Side-chain substitutions in a helical minibinder against a CopG domain protein

The target is a ribbon-helix-helix CopG domain-containing protein from the Rhizobium/Agrobacterium group, possibly a single domain of it: MTKGAIVKFRISDVDKVRLEHFADEAGKSVSAIIRCAINETMRGRVAGQQRREGIAKLRRSTNLMLEAFAGKPIDVPRLKEVAAQVRKDAARVLT

The starting design is a minibinder of 71 residues: HESEEEREEAERRKRLLPIFDRAIDELIRELDEAQKEGSSSRKALERAKRAFERFKRAIRAILEVLEREED

The predicted pose of the binder on its target:
């Protein structure tokens, strides 16, 4: 995979000075600071998406529990299967 | 490193998991006992219903904690 693309954008003069000062204090180039911030932002977006997906899965498996318990007759083996899934889904979002 | 708020939320989530696991364990146990006693037992069915209500409260508590972070 080829690397070396350039991204350009405009910032205020005040922000440029602040960024240069921060980079100097950190002992890094401005480019290194920006690359780190981009990576952290993209990690946060992926983590947020994964969290939202986990919550949605827990909601779906919980709804299956509600439906299975309302059944006539109650299908105990089915409830156990779904309960095991709900346990997994809950652990995934809580840990 | 984490902020104070992130740490406190993670600890809250960790405490919810064993409560939820216990609620599911109780529901499964009551369902097994109802199956052994014959599904026509009124007392066994009422125990299973109460365990299911506890499960519903536990899952609602989990979802409320998780969704508070999305708002």
């Amino acid at each position: 995979m080829t690397k070396g693309a350039i991204v350009k954008f405009r910032i205020s003069d005040v922000d440029k000075v602040r960024l240069e000062h921060f980079a100097d204090e950190a002992g890094k180039s401005v480019s290194a600071i920006i690359r780190c911030a981009i990576n952290e932002t993209m990690r946060g977006r992926v983590a947020g998406q994964q969290r939202r997906e986990g919550i949605a899965k827990l909601r779906r498996s919980t709804n299956l529990m509600l439906e299975a318990f309302a059944g006539k007759p109650i299908d105990v083996p089915r409830l156990k299967e779904v309960a095991a899934q709900v346990r997994k889904d809950a652990a995934r979002v809580l840990t | 490193h984490e902020s104070e708020e992130e740490r406190e939320e993670a600890e809250r989530r960790k405490r919810l998991l064993p409560i939820f696991d216990r609620a599911i364990d109780e529901l499964i146990r009551e369902l097994d006992e109802a199956q052994k006693e014959g599904s026509s037992s009124r007392k066994a069915l009422e125990r299973a219903k109460r365990a299911f209500e506890r499960f519903k409260r536990a899952i609602r508590a989990i979802l409320e904690v998780l969704e508070r972070e999305e708002d």

The site is mostly helical. The binder's first helix lies along target residues V76 to L94, setting L17, F20 and L31 against nonpolar side chains and forming salt bridges with target K80 and R87. Its second helix mainly covers target R51 to F69, with nonpolar contacts from F52, F55, I59, L63 and L66 and salt bridges to target R51 and R59. All structures and outcomes here are computed, with no affinity measurements behind them. Each variant is made from the running best, initially the starting design, and compared with it.

The first variant changes L to I at position 66 of the binder. This leucine rests against target I55 and V93 and makes a backbone hydrogen bond to target R51. The variant comes out far behind in the prediction. Isoleucine keeps these interactions, although binder I59 loses touch with target L58. The helices may sit a little differently, but the contacts do not explain so large a setback.

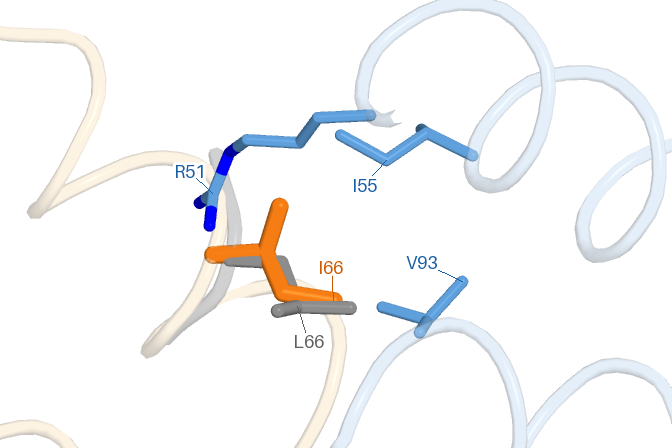
L to I at binder position 66 beside target R51, I55 and V93, with the old side chain gray, the new one orange and target residues blue. The close-ups each come from a single predicted structure, whose polar contacts are dashed; the text goes by what most predictions agree on, which may be fewer bonds.

Changing L to G at position 66 removes that same side chain from between target I55 and V93. This scores below the running best. Glycine only grazes target R51 and I55, while binder L27 picks up a contact with target M65. Lost nonpolar burial and glycine's low helix propensity are both plausible costs.

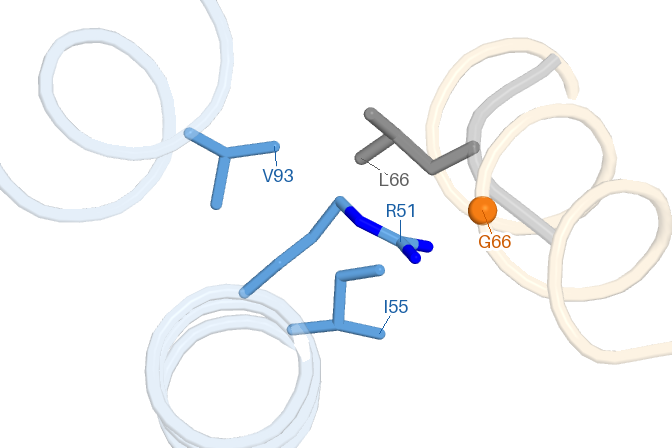
L to G at binder position 66, with target R51, I55 and V93.

Binder F52 sits against a hydrophobic patch formed by target M65, L66 and F69, and the next substitution is F to Y at position 52. It is computed to be strongly unfavorable. The complex cannot be modelled with confidence, so there are no reliable new contacts to inspect. Tyrosine differs only by a hydroxyl, which may be hard to accommodate in this patch.

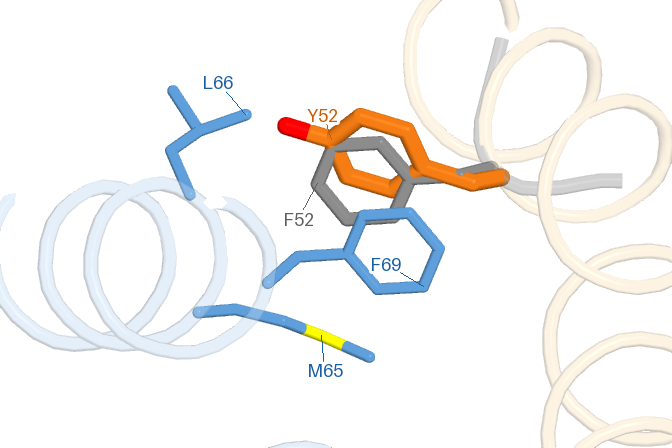
F to Y at binder position 52, with target M65, L66 and F69.

The substitution A to Y at position 34 falls in the first helix, where alanine has no consistent contact with the target. It is predicted to stabilize the complex greatly, and this variant becomes the running best. The tyrosine reaches target I74, in a loop, and V76, while binder I28 loses its contact with target K80. The likely gain is that a large ring covers nonpolar surface beyond the reach of a methyl group. All subsequent variants carry Y34.

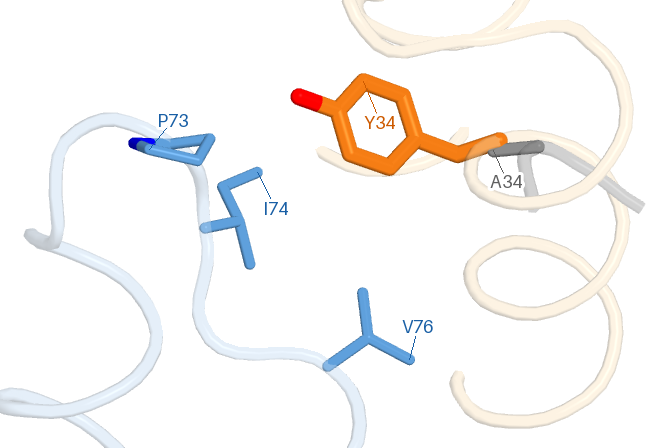
A to Y at binder position 34, with target P73, I74 and V76.

A change of D to G at position 25 replaces a binder aspartate that forms a salt bridge with target R87. The prediction is essentially unchanged, and the running best stands. Glycine hardly meets the arginine, but binder F20 now contacts it, binder D21 gains a backbone hydrogen bond to it, and binder I24 reaches target A83. These adjustments may offset the missing charge pair.

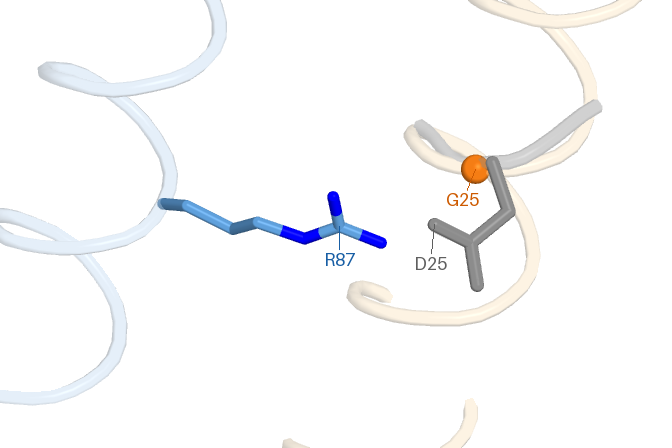
D to G at binder position 25, with target R87.

The substitution L to I at position 66 is now made in the presence of Y34, with the binder leucine still touching target I55 and V93 and hydrogen bonded through the backbone to R51. This time the variant scores level with the running best. Isoleucine contacts the same residues, though without the hydrogen bond. Y34 may steady the complex enough to absorb the altered shape; in any case, an outcome on one background need not hold on another.

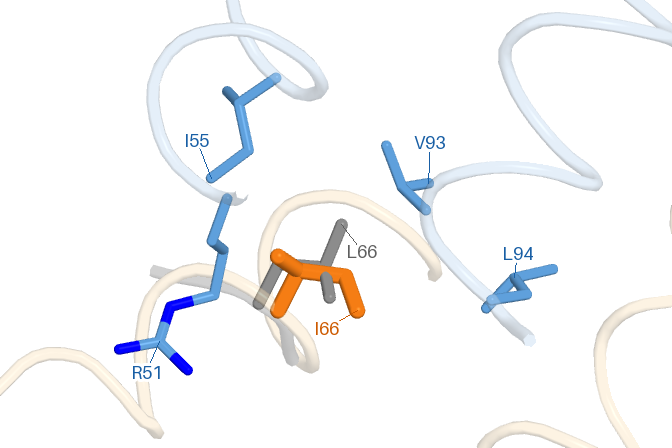
L to I at binder position 66, with target R51, I55, V93 and L94.

In the running best, binder L63 leans against target R59. Substituting L to I at position 63 is computed to be neutral. Isoleucine keeps that contact and adds one with target I55, suggesting that either aliphatic shape serves here. An added contact does not necessarily improve a design.

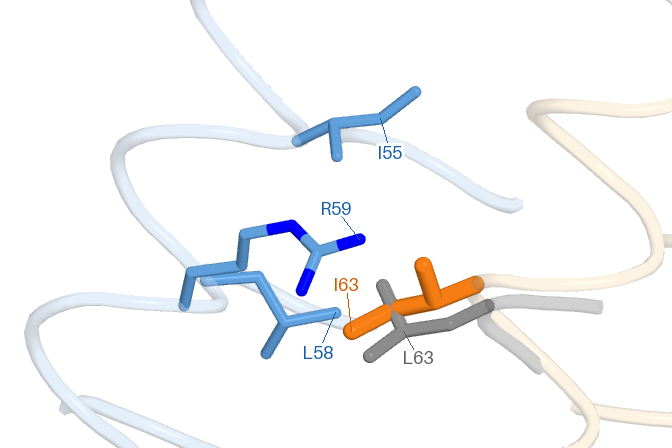
L to I at binder position 63, with target I55, L58 and R59.

The next variant combines Y34 with F to Y at position 52, where the binder phenylalanine still meets target M65, L66 and F69. It comes out behind in the prediction. The tyrosine touches target L66 and F69 and hydrogen bonds to the backbone of that L66, but no longer contacts M65. Binder L16 also parts from target L94, and binder K56 from target L66. Tyrosine fares poorly on both backgrounds, probably because placing its hydroxyl disturbs more packing than a hydrogen bond repays.

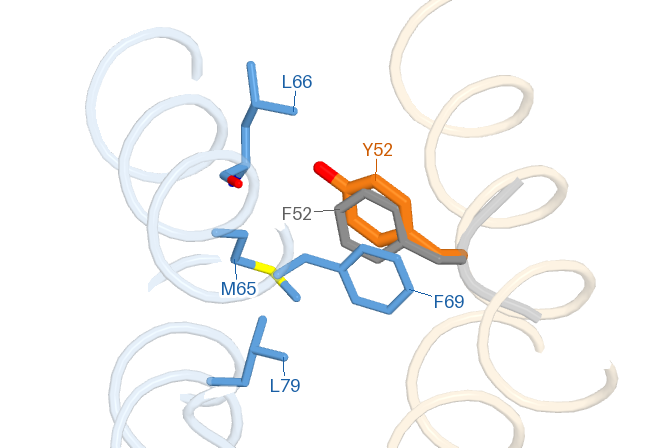
F to Y at binder position 52, with target M65, L66, F69 and L79.

With D to S at position 25, a small uncharged residue replaces the binder aspartate paired with target R87. The variant scores about the same as the running best. Serine hydrogen bonds to the arginine, and binder F20 and I24 gain contacts with target R87 and A83, respectively. Together with the glycine result, this suggests that position 25 needs no charge while binder D21 is present.

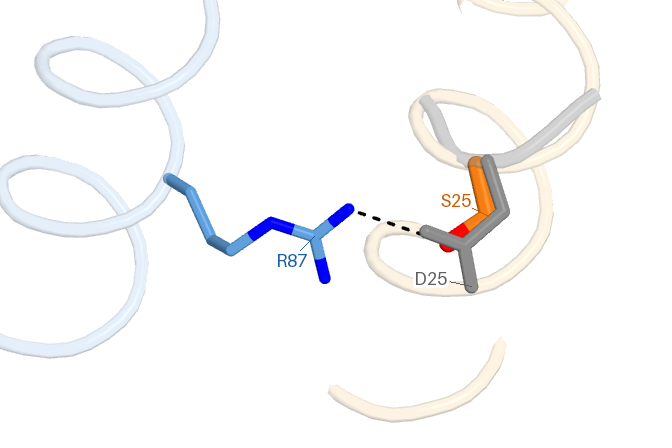
D to S at binder position 25, with target R87.

Substituting F to M at position 52 puts a flexible chain in place of the binder ring that contacts target M65, L66 and F69. The predicted stability of the complex hardly moves. Methionine retains target L66 and F69, while binder L31 gains target F69 and I74, and binder L17 gains target A90. Since methionine also loses M65, that loss alone is unlikely to explain the tyrosine results. Nonpolar character appears to matter more here than aromaticity.

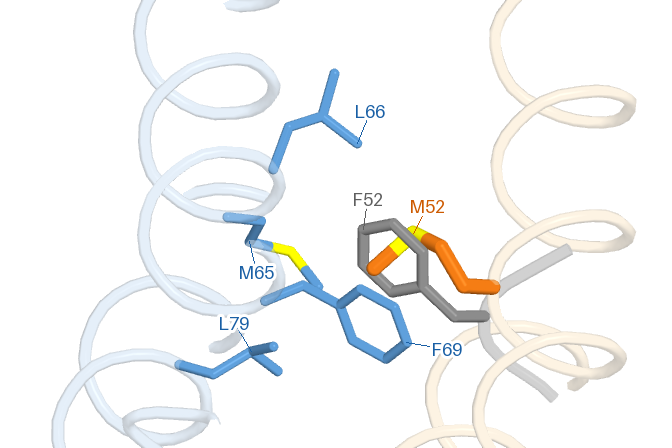
F to M at binder position 52, with target M65, L66, F69 and L79.

Binder D21 makes the other salt bridge to target R87, and D to N at position 21 removes its charge while preserving its size. This comes out neither ahead nor behind in the prediction. Asparagine makes only a glancing contact with the arginine. Binder D25 is still available, so either aspartate may be enough by itself.

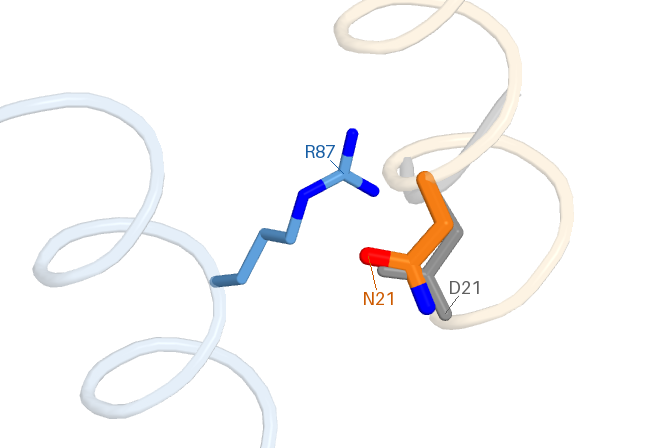
D to N at binder position 21, with target R87.

The change F to I at position 55 concerns a binder ring that spans target T62, M65 and V86 in the running best. It is predicted to destabilize the complex. The isoleucine just brushes target M65, although binder L63 gains a contact with target L58. A shorter, branched side chain probably cannot fill the space between the target's helices.

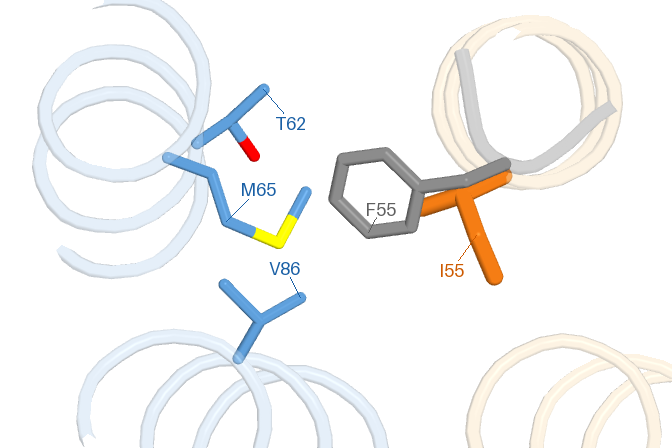
F to I at binder position 55, with target T62, M65 and V86.

Farther along the second helix, binder E67 forms a salt bridge with target R59. Changing E to Q at position 67 makes no clear difference to the prediction. Glutamine has little contact with the arginine, which suggests that the charge pair contributes little. Salt bridges open to water often do, because water solvates the separated charges well.

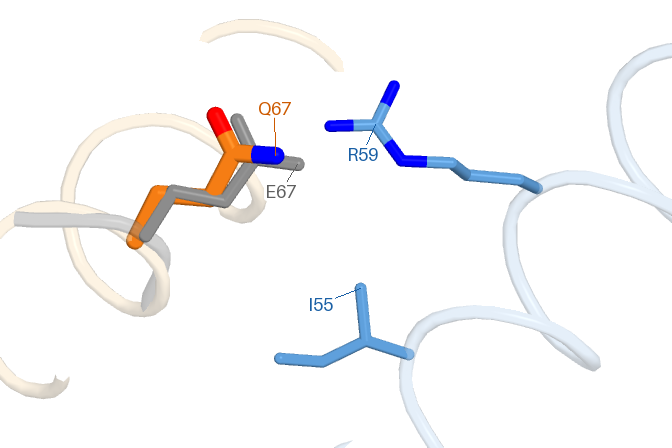
E to Q at binder position 67, with target I55 and R59.

The substitution E to S at position 67 both shortens and neutralizes the binder's partner for target R59. It scores on a par with the running best. Serine makes no lasting contact with the target, so neither the length nor the charge of glutamate seems to be required.

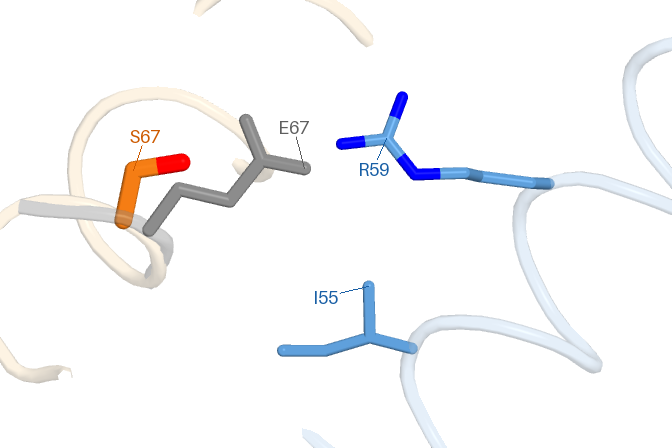
E to S at binder position 67, with target I55 and R59.

In the running best, the salt bridge to target R51 comes from binder E69. A variant with E to W at position 69 is computed to be neither favorable nor unfavorable. The tryptophan finds no regular partner on the target. The lost bridge appears dispensable, and a large ring presumably offers little unless it has a surface to cover.

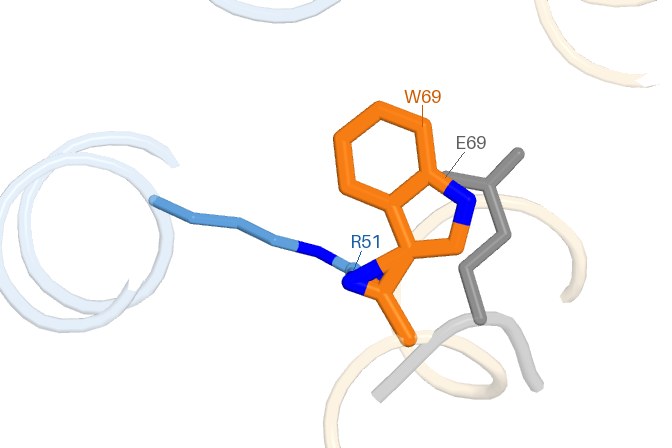
E to W at binder position 69, with target R51.

Next comes F to M at position 55, replacing the binder ring that touches target T62, M65 and V86. The variant scores below the running best. Methionine keeps only M65, and new contacts from binder F20 to target R87 and binder L63 to target L58 do not make up the difference. Both replacements at this position give up T62 and V86, so the breadth of the phenyl ring is probably what counts.

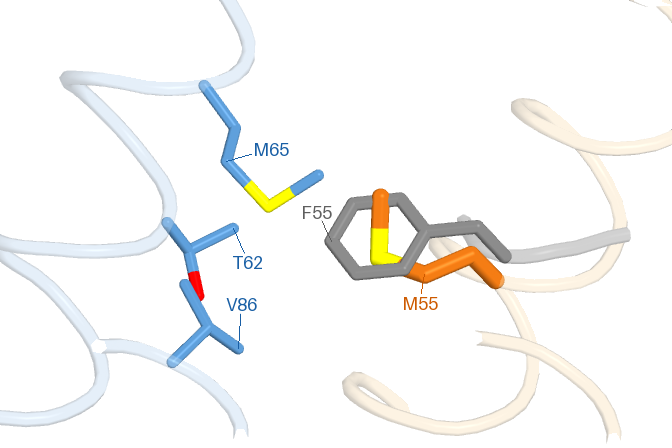
F to M at binder position 55, with target T62, M65 and V86.

Binder L45 lies at the fringe of the interface, in faint contact with target I74. Substituting L to I at position 45 leaves the prediction much as it was. Isoleucine does not reliably reach the target, while binder Y34 gains a hydrogen bond to the backbone of target I74. Leucine likely had little binding contribution to lose.

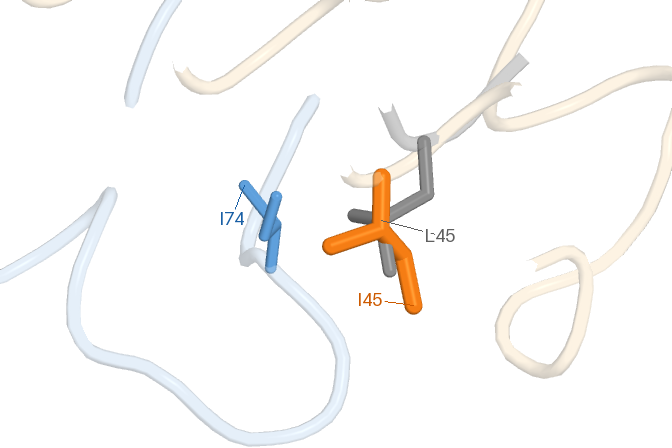
L to I at binder position 45, with target I74.

The substitution E to L at position 70 lies near the binder's C terminus. This glutamate formed a salt bridge with target R51 in the starting design, but in the running best it simply rests against target R52. The variant comes out ahead in the prediction and becomes the running best. Leucine contacts both arginines, probably along their nonpolar stems, and its better helix packing there may outweigh the lost charge. Meanwhile binder L66 loses its backbone hydrogen bond to target R51, and binder R13 comes close to that like-charged residue, so the gain is a net effect.

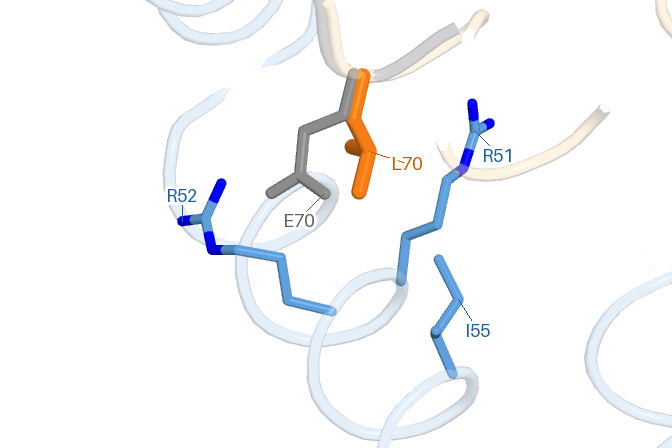
E to L at binder position 70, with target R51, R52 and I55 and the old binder laid onto the new pose.

The best design overall carries A to Y at position 34 and E to L at position 70. It scores far above the starting design, and its interface is predicted with confidence. Its sequence is: HESEEEREEAERRKRLLPIFDRAIDELIRELDEYQKEGSSSRKALERAKRAFERFKRAIRAILEVLERELD

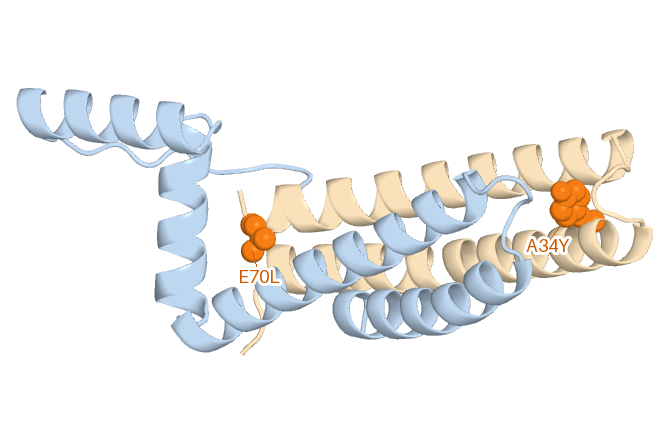
The whole final complex, with the target pale blue, the binder pale orange and the side chains that differ from the start as orange spheres.

The predictions favor a binder that covers this target's nonpolar surface with well-fitted side chains. At the center, they favor phenylalanine at binder position 55 to span target T62, M65 and V86, and phenylalanine or methionine at position 52 against target L66 and F69. At the ends, they favor tyrosine at position 34 over target I74 and V76, the source of the largest gain, and leucine at position 70 against target R51 and R52. Leucine is the safest choice at position 66, beside target I55 and V93, while position 63 accepts leucine or isoleucine. Binder L17, F20, L31, I59 and I62 also line the modelled interface, though their importance is untested.

The salt bridges from binder positions 21, 25, 67 and 69 can each be given up singly with little predicted effect, which does not show that all could go together. The choices to avoid are tyrosine at position 52, a smaller or narrower side chain at position 55, and glycine at position 66, where isoleucine is tolerated only alongside Y34.